Student: The target is a DUF3850 domain-containing protein from Clostridium: MEYKLNISEKDFNDIYFGRKKFLVRNDNIDFKIGDILILKEYENEKYTGNIMHRVITYIENNNAYLKEDFLILGIAEISKLYT

The starting antibody Fv, with heavy (H:) and light (L:) chains each numbered sequentially, is: VH: EVQLVESGGGLVQPKGSLKLSCAASGFIFSLYTMNWVRQAPGKGLEWVARIYNEENDYVTYYADSVKDRFTISRDDSQSMLYLQMNNLKTEDTAMYYCVRNMFDYWGQGTSVTVSS VL: DIQMTQSPASLSASVGETVTITCRASGNIKKSFAWFQQKQGKSPQLLVYNADGLLDGVPSRFSGSGSGTQYSLKINSLQPEDFGSYYCQHSQKSSTTFGGGTKLEIK

This is the structural model for those sequences.
Amino acid sequence: MEYKLNISEKDFNDIYFGRKKFLVRNDNIDFKIGDILILKEYENEKYTGNIMHRVITYIENNNAYLKEDFLILGIAEISKLYT
Amino acid sequence: EVQLVESGGGLVQPKGSLKLSCAASGFIFSLYTMNWVRQAPGKGLEWVARIYNEENDYVTYYADSVKDRFTISRDDSQSMLYLQMNNLKTEDTAMYYCVRNMFDYWGQGTSVTVSS
Amino acid sequence: DIQMTQSPASLSASVGETVTITCRASGNIKKSFAWFQQKQGKSPQLLVYNADGLLDGVPSRFSGSGSGTQYSLKINSLQPEDFGSYYCQHSQKSSTTFGGGTKLEIK
Repeated sequence: MEYKLNISEKDFNDIYFGRKKFLVRNDNIDFKIGDILILKEYENEKYTGNIMHRVITYIENNNAYLKEDFLILGIAEISKLYT
Repeated sequence: EVQLVESGGGLVQPKGSLKLSCAASGFIFSLYTMNWVRQAPGKGLEWVARIYNEENDYVTYYADSVKDRFTISRDDSQSMLYLQMNNLKTEDTAMYYCVRNMFDYWGQGTSVTVSS
Repeated sequence: DIQMTQSPASLSASVGETVTITCRASGNIKKSFAWFQQKQGKSPQLLVYNADGLLDGVPSRFSGSGSGTQYSLKINSLQPEDFGSYYCQHSQKSSTTFGGGTKLEIK
């Protein structure tokens, strides 16, 4: 499955350059490990034109420290799937 | 792993033409803006051209030094980036690098020499 | 176009020293400022994005700073692998500009 998600400029850059390897979401979507995220960068509620993809490698959704309906998605570059 | 492999460089006479290619792998190429950057022997880096993705209508931009002589293009179905270079000048002599999006991955370059 | 004036053009230093490379823009830069390292005979490698963000895997002895027209790359406790050339960069949608470079040599 592929899902398009809007993310902030800060998250986009930190994920793009490898500093941040996860997302915290409450999209009410039944994500699966192996799903592809198409991540679109938004600045001031406008699409900047920057886009990337990531694969979900881990899902944390049953954790007492998470608010209800939130989950943590571990993500990686798609190249890790080919190696 | 992300790989960018340039080819098509060589020796060419002034006013000649040459087409560079870059084969991309390890990522969904069609999503990414792509760049060419060059470096003359013993000199610094010079950005040459950029091409955006389909969602941004494949819009292109060029450095003033190459405008109207060079054409950047892409083939998303084959994951290929191209640089058509026309009316070449001796100052175009450089190593040409294929570069992804926000300059996070660079190829090893292909060498272009413009000399009579 | 915004011009990038990088200084010094060359720098000699010893292992263990701390060095600072600077880059001045001809106008205010609002975003997208980066630093690159290029070792002899190799392709450039990105070190710092958005002025102060270290790329994953870059040693913490590197740090970027600055805003507006003045930007710096600081390298603490130089190691043998840090010698080479360094370039600053500013990107806009329609263009990208590199600084003239700094060659960092072993004293």

All structures and binding effects here are computed, not measured.

H:N101, in CDR-H3, hydrogen-bonds to and packs against target Y16. After H:N101Q, is the binder predicted to attach better?

Tutor: No, about as before. Glutamine leaves Y16 for target N50 and a hydrogen bond to the I51 backbone, apparently an even trade. We keep the starting design.

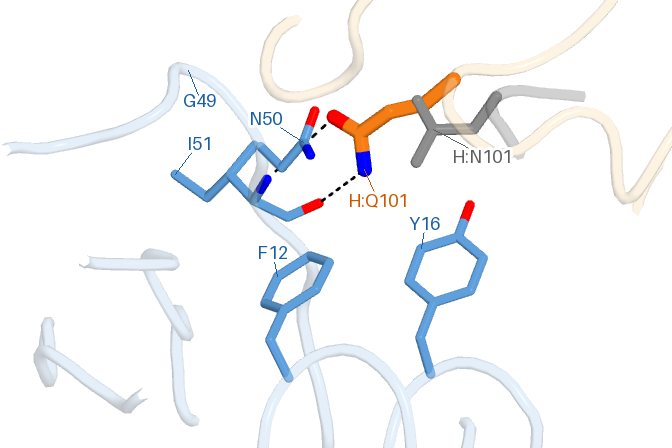
H:N101Q near target Y16, N50 and I51, with the old side chain gray, the new one orange and target residues blue. In every panel, a dashed line is a polar contact in that particular model; some don't hold up in repeat predictions, and the text doesn't count them.

Student: H:L31, in CDR-H1, rests on target I51 and H53. Is H:L31F likely to strengthen binding?

Tutor: Yes, the predicted gain is large. The pose shifts, and phenylalanine packs against target H53 and I78, while H:E55 reaches I51. The broad ring probably suits this largely nonpolar patch, outweighing H:Y32's lost hydrogen bond to H53. This becomes the working design.

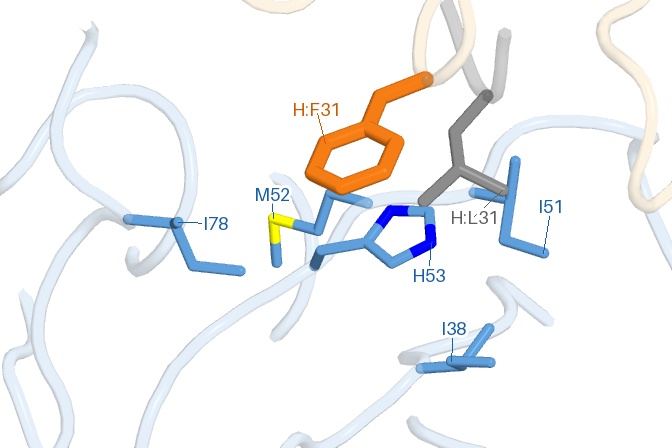
H:L31F beside target I51, H53 and I78.

Student: H:N56, in CDR-H2, packs against target Y47 and hydrogen-bonds to it and the G49 backbone. Does H:N56Y retain, exceed or fall short of the working design's predicted binding?

Tutor: It falls short. Tyrosine lies against both residues but makes neither hydrogen bond, and its bulk seems not to compensate.

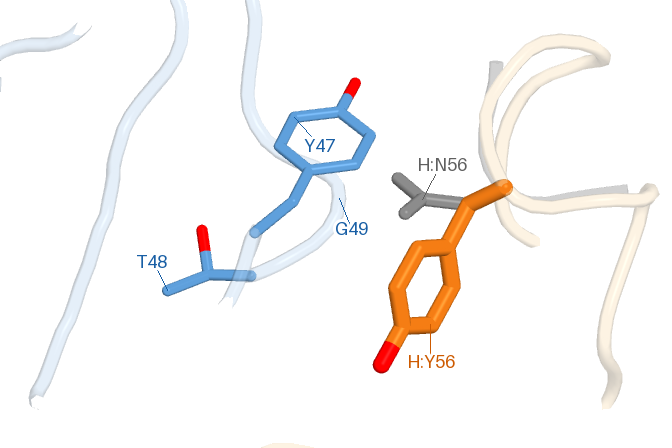
H:N56Y near target Y47 and G49, with the old binder superimposed on the new pose.

Student: L:K30, in CDR-L1, has no stable target contact. True or false: L:K30G changes predicted binding very little.

Tutor: True. Glycine only grazes target E43. Hydrogen bonds appear from the L:K31 backbone to E43 and from H:N101 to Y16, but bring no clear gain, so lysine stays.

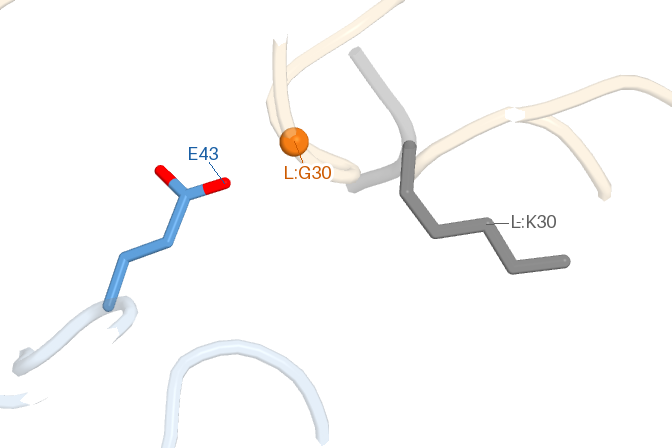
L:K30G near target E43.

Student: H:N56 holds target Y47 and G49, while L:L55, in CDR-L2, leans on target F17. Does H:N56D + L:L55V attach better in the model?

Tutor: Yes. Aspartate keeps the packing and hydrogen bond with Y47 but releases G49, and valine loses steady contact with F17. Elsewhere, H:I28 gains target K80 and L81, while L:Y49 loses its bond to target D14. A carboxylate may suit Y47's hydroxyl, but neither change can be credited separately. Both enter the working design.

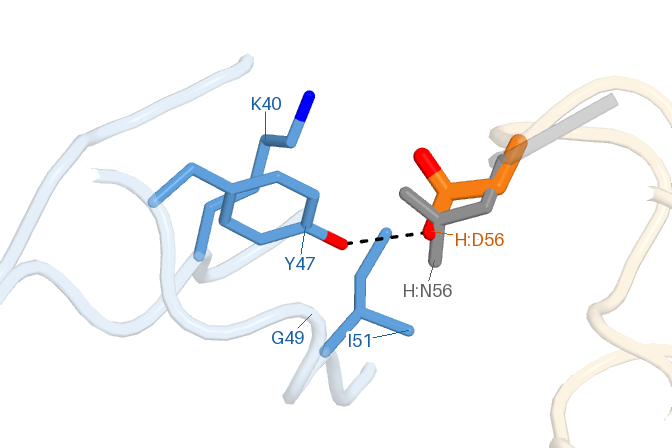
H:N56D near target K40, Y47 and G49.

Student: H:I28, in CDR-H1, covers target I78, S79, K80 and L81, and H:R100, in CDR-H3, hydrogen-bonds to target Y16. Is H:I28V + H:R100Q likely to strengthen binding?

Tutor: No, it is predicted to weaken it. Glutamine preserves the Y16 bond, but the shorter valine reaches only I78. Reduced packing is a plausible cause, though removing arginine's charge could also matter.

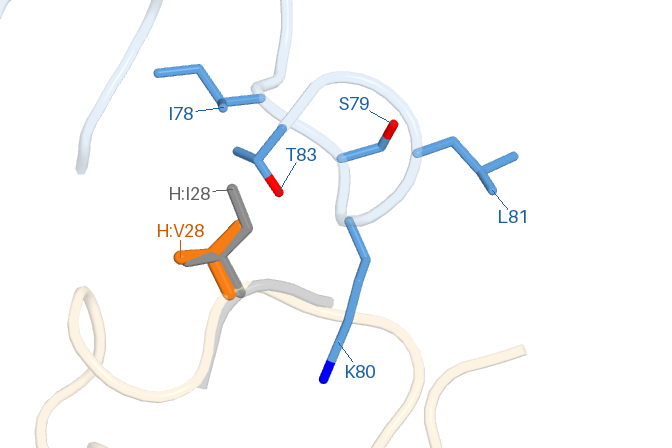
H:I28V beside the target stretch from I78 to L81.

Student: L:D56, in CDR-L2, just brushes target F17. Does L:D56E match, exceed or fall short of the working design's predicted binding?

Tutor: It falls far short. Glutamate gains a salt bridge to target K21, packing on G18 and a backbone hydrogen bond with F17. However, the pose shifts, and H:I28 leaves I78, S79 and K80 for target H53. The attractive local contacts seem to come at the expense of packing across the interface.

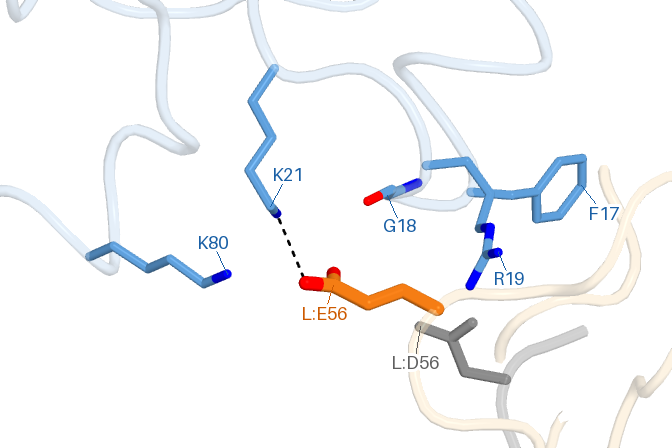
L:D56E near target F17, G18 and K21.

Student: H:N53, in CDR-H2, makes only glancing contact with target I51 and H53. True or false: H:N53I leaves predicted binding nearly unchanged.

Tutor: False; it improves. Isoleucine packs against I51, probably a better partner for that hydrophobic strand residue than a polar amide. H:E55 also exchanges its salt bridge with target K4 for a hydrogen bond to target H53. The change joins the working design.

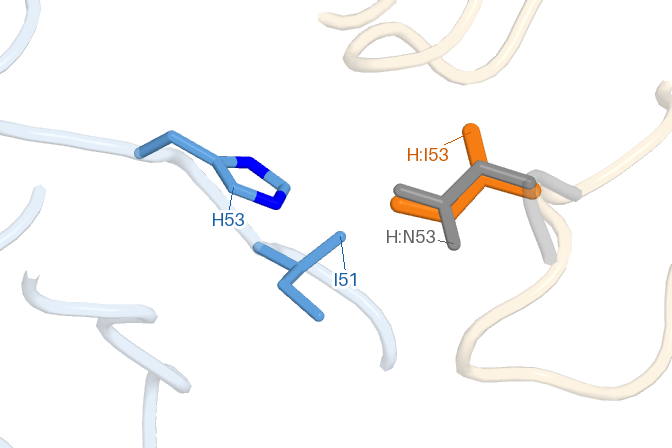
H:N53I beside target I51 and H53.

Student: In this design, H:N101 packs against target Y16 and hydrogen-bonds to it. Is attachment expected to improve with H:N101Q now?

Tutor: No, it stays about the same. Glutamine again gives up Y16 for the target I51 backbone, so one hydrogen bond seems to substitute for another. Asparagine remains.

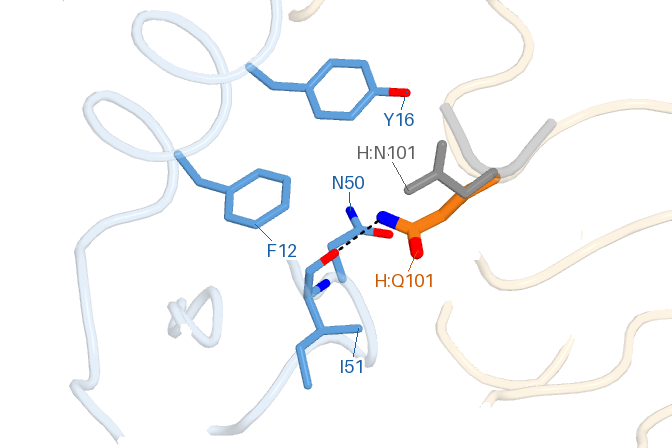
H:N101Q among target F12, Y16, N50 and I51.

Student: H:E55, in CDR-H2, touches target I51 and hydrogen-bonds to target H53. Is H:E55L predicted to strengthen binding?

Tutor: No, it is probably neutral. Leucine drops both contacts and settles against target I38. The new hydrophobic contact may offset those losses, but we keep glutamate.

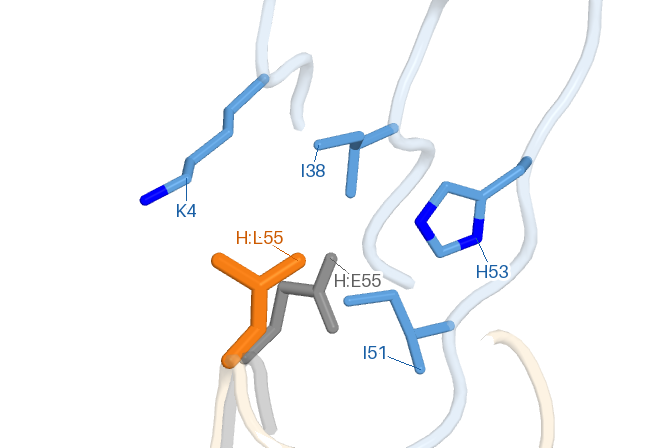
H:E55L near target I38, I51 and H53.

Student: Back at H:N101, with its packing and hydrogen bond to target Y16, does H:N101F retain, exceed or fall short of the working design's computed binding?

Tutor: It retains it. The ring contacts target F12, Y16, N50 and I51, but the hydrogen bond disappears and H:M102 loses N50. With amides and a ring faring alike, this position looks tolerant. We leave it unchanged.

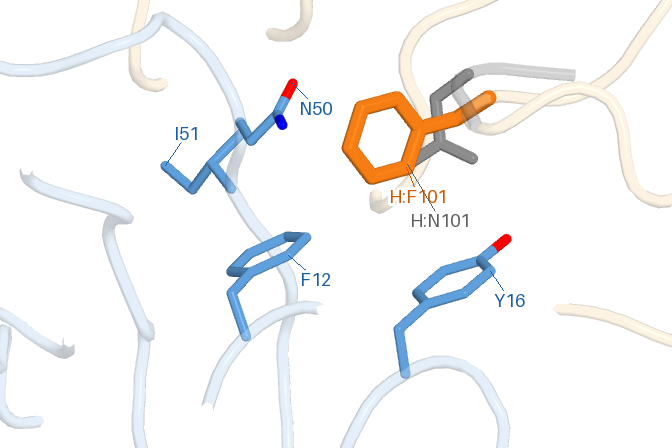
H:N101F among target F12, Y16, N50 and I51.

Student: H:D56 packs against target Y47 and hydrogen-bonds to it. True or false: H:D56S has little effect on predicted binding.

Tutor: False; it deteriorates. Serine merely skims Y47 and I51, and H:E55 loses its I51 packing. Serine may be too short and tyrosine too long to make the Y47 bond that both asparagine and aspartate manage.

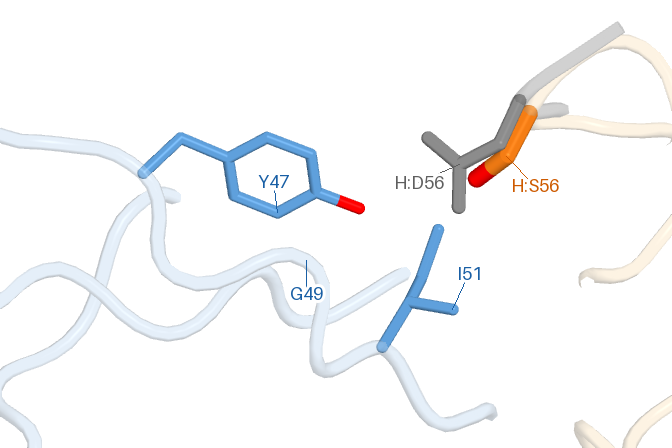
H:D56S near target Y47 and I51.

Student: H:D104, in CDR-H3, also lies against target Y16 and hydrogen-bonds to it. After H:D104E, does the model predict tighter attachment?

Tutor: No, much the same. Glutamate keeps both interactions, although H:R100 loses its own Y16 bond. Either acid seems to serve, and aspartate stays.

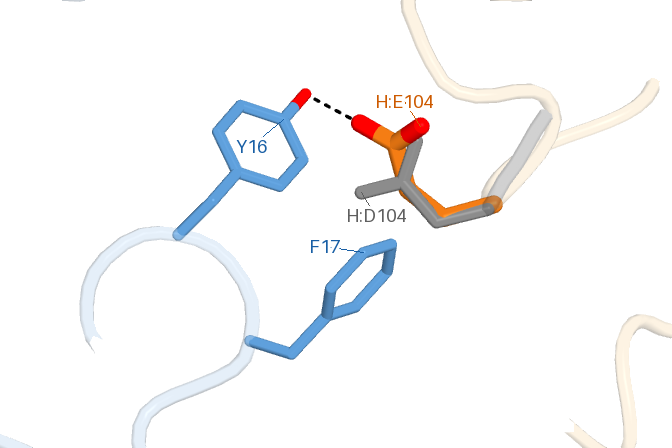
H:D104E beside target Y16 and F17.

Student: H:M102, in CDR-H3, nestles against target F12, Y16, F17 and N50. Would H:M102I be likely to strengthen binding?

Tutor: No, it is expected to weaken it. Isoleucine keeps Y16 and F17 but misses F12 and N50, and L:V55 regaining F17 does not rescue it. This aromatic cluster appears to need methionine's length and flexibility as well as its hydrophobicity.

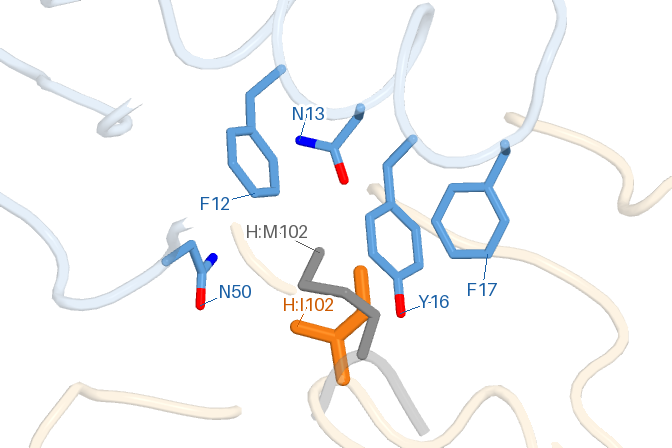
H:M102I among target F12, Y16, F17 and N50.

Student: H:T33, in CDR-H1, hardly reaches target I51. Does H:T33V keep, exceed or fall short of the working design's expected binding?

Tutor: It keeps it. The similarly sized valine only skims target G49 and I51, probably too lightly for its extra hydrophobicity to matter. L:K93 picks up target Y47 without evident benefit, and threonine stays.

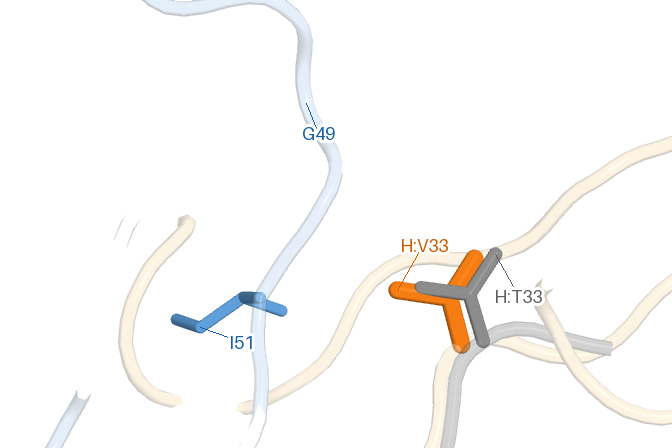
H:T33V near target G49 and I51.

Student: H:Y52, in CDR-H2, lies against target G49. True or false: H:Y52F barely alters predicted binding.

Tutor: True. Phenylalanine sits on G49 too, suggesting that the ring supplies the contact and the hydroxyl adds little. We keep tyrosine.

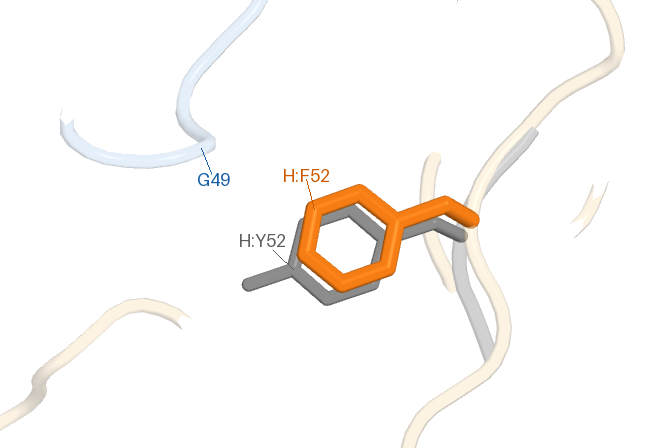
H:Y52F against target G49.

Student: Which design comes out best overall?

Tutor: The one carrying H:L31F + H:N53I + H:N56D + L:L55V. It is predicted to bind far better than the start, with a confidently modelled interface.

Its sequence is: VH: EVQLVESGGGLVQPKGSLKLSCAASGFIFSFYTMNWVRQAPGKGLEWVARIYIEEDDYVTYYADSVKDRFTISRDDSQSMLYLQMNNLKTEDTAMYYCVRNMFDYWGQGTSVTVSS VL: DIQMTQSPASLSASVGETVTITCRASGNIKKSFAWFQQKQGKSPQLLVYNADGLVDGVPSRFSGSGSGTQYSLKINSLQPEDFGSYYCQHSQKSSTTFGGGTKLEIK

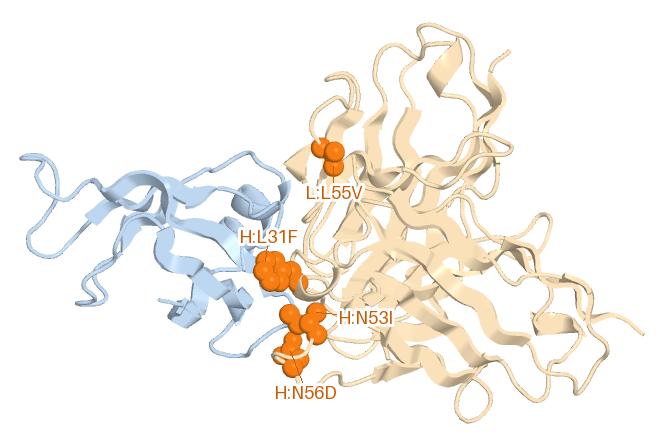
The final complex, with the target pale blue, the binder pale orange and the changed side chains as orange spheres.

Student: What does this target want from a binder?

Tutor: The predictions favor hydrophobic packing along its strands and the adjoining loop: an aromatic ring at H:31 against target H53 and I78, and isoleucine at H:53 against I51. Isoleucine at H:28, spanning I78 to L81, also looks useful, though it is never varied alone.

On the target's helical face, they favor a long, flexible hydrophobe at H:102 among F12, Y16 and F17. H:R100, H:N101 and H:D104 hydrogen-bond to Y16, while L:L46 and L:Y49 cover F17. Target Y47 appears to prefer a compact hydrogen-bonding partner at H:56, such as aspartate.

H:33, H:52, H:55, H:101, H:104 and L:30 tolerate the substitutions tried, without predicted gain. The models argue against serine or tyrosine at H:56, isoleucine at H:102, the H:I28V + H:R100Q pair, and glutamate at L:56, whose new salt bridge comes with a less favorable pose.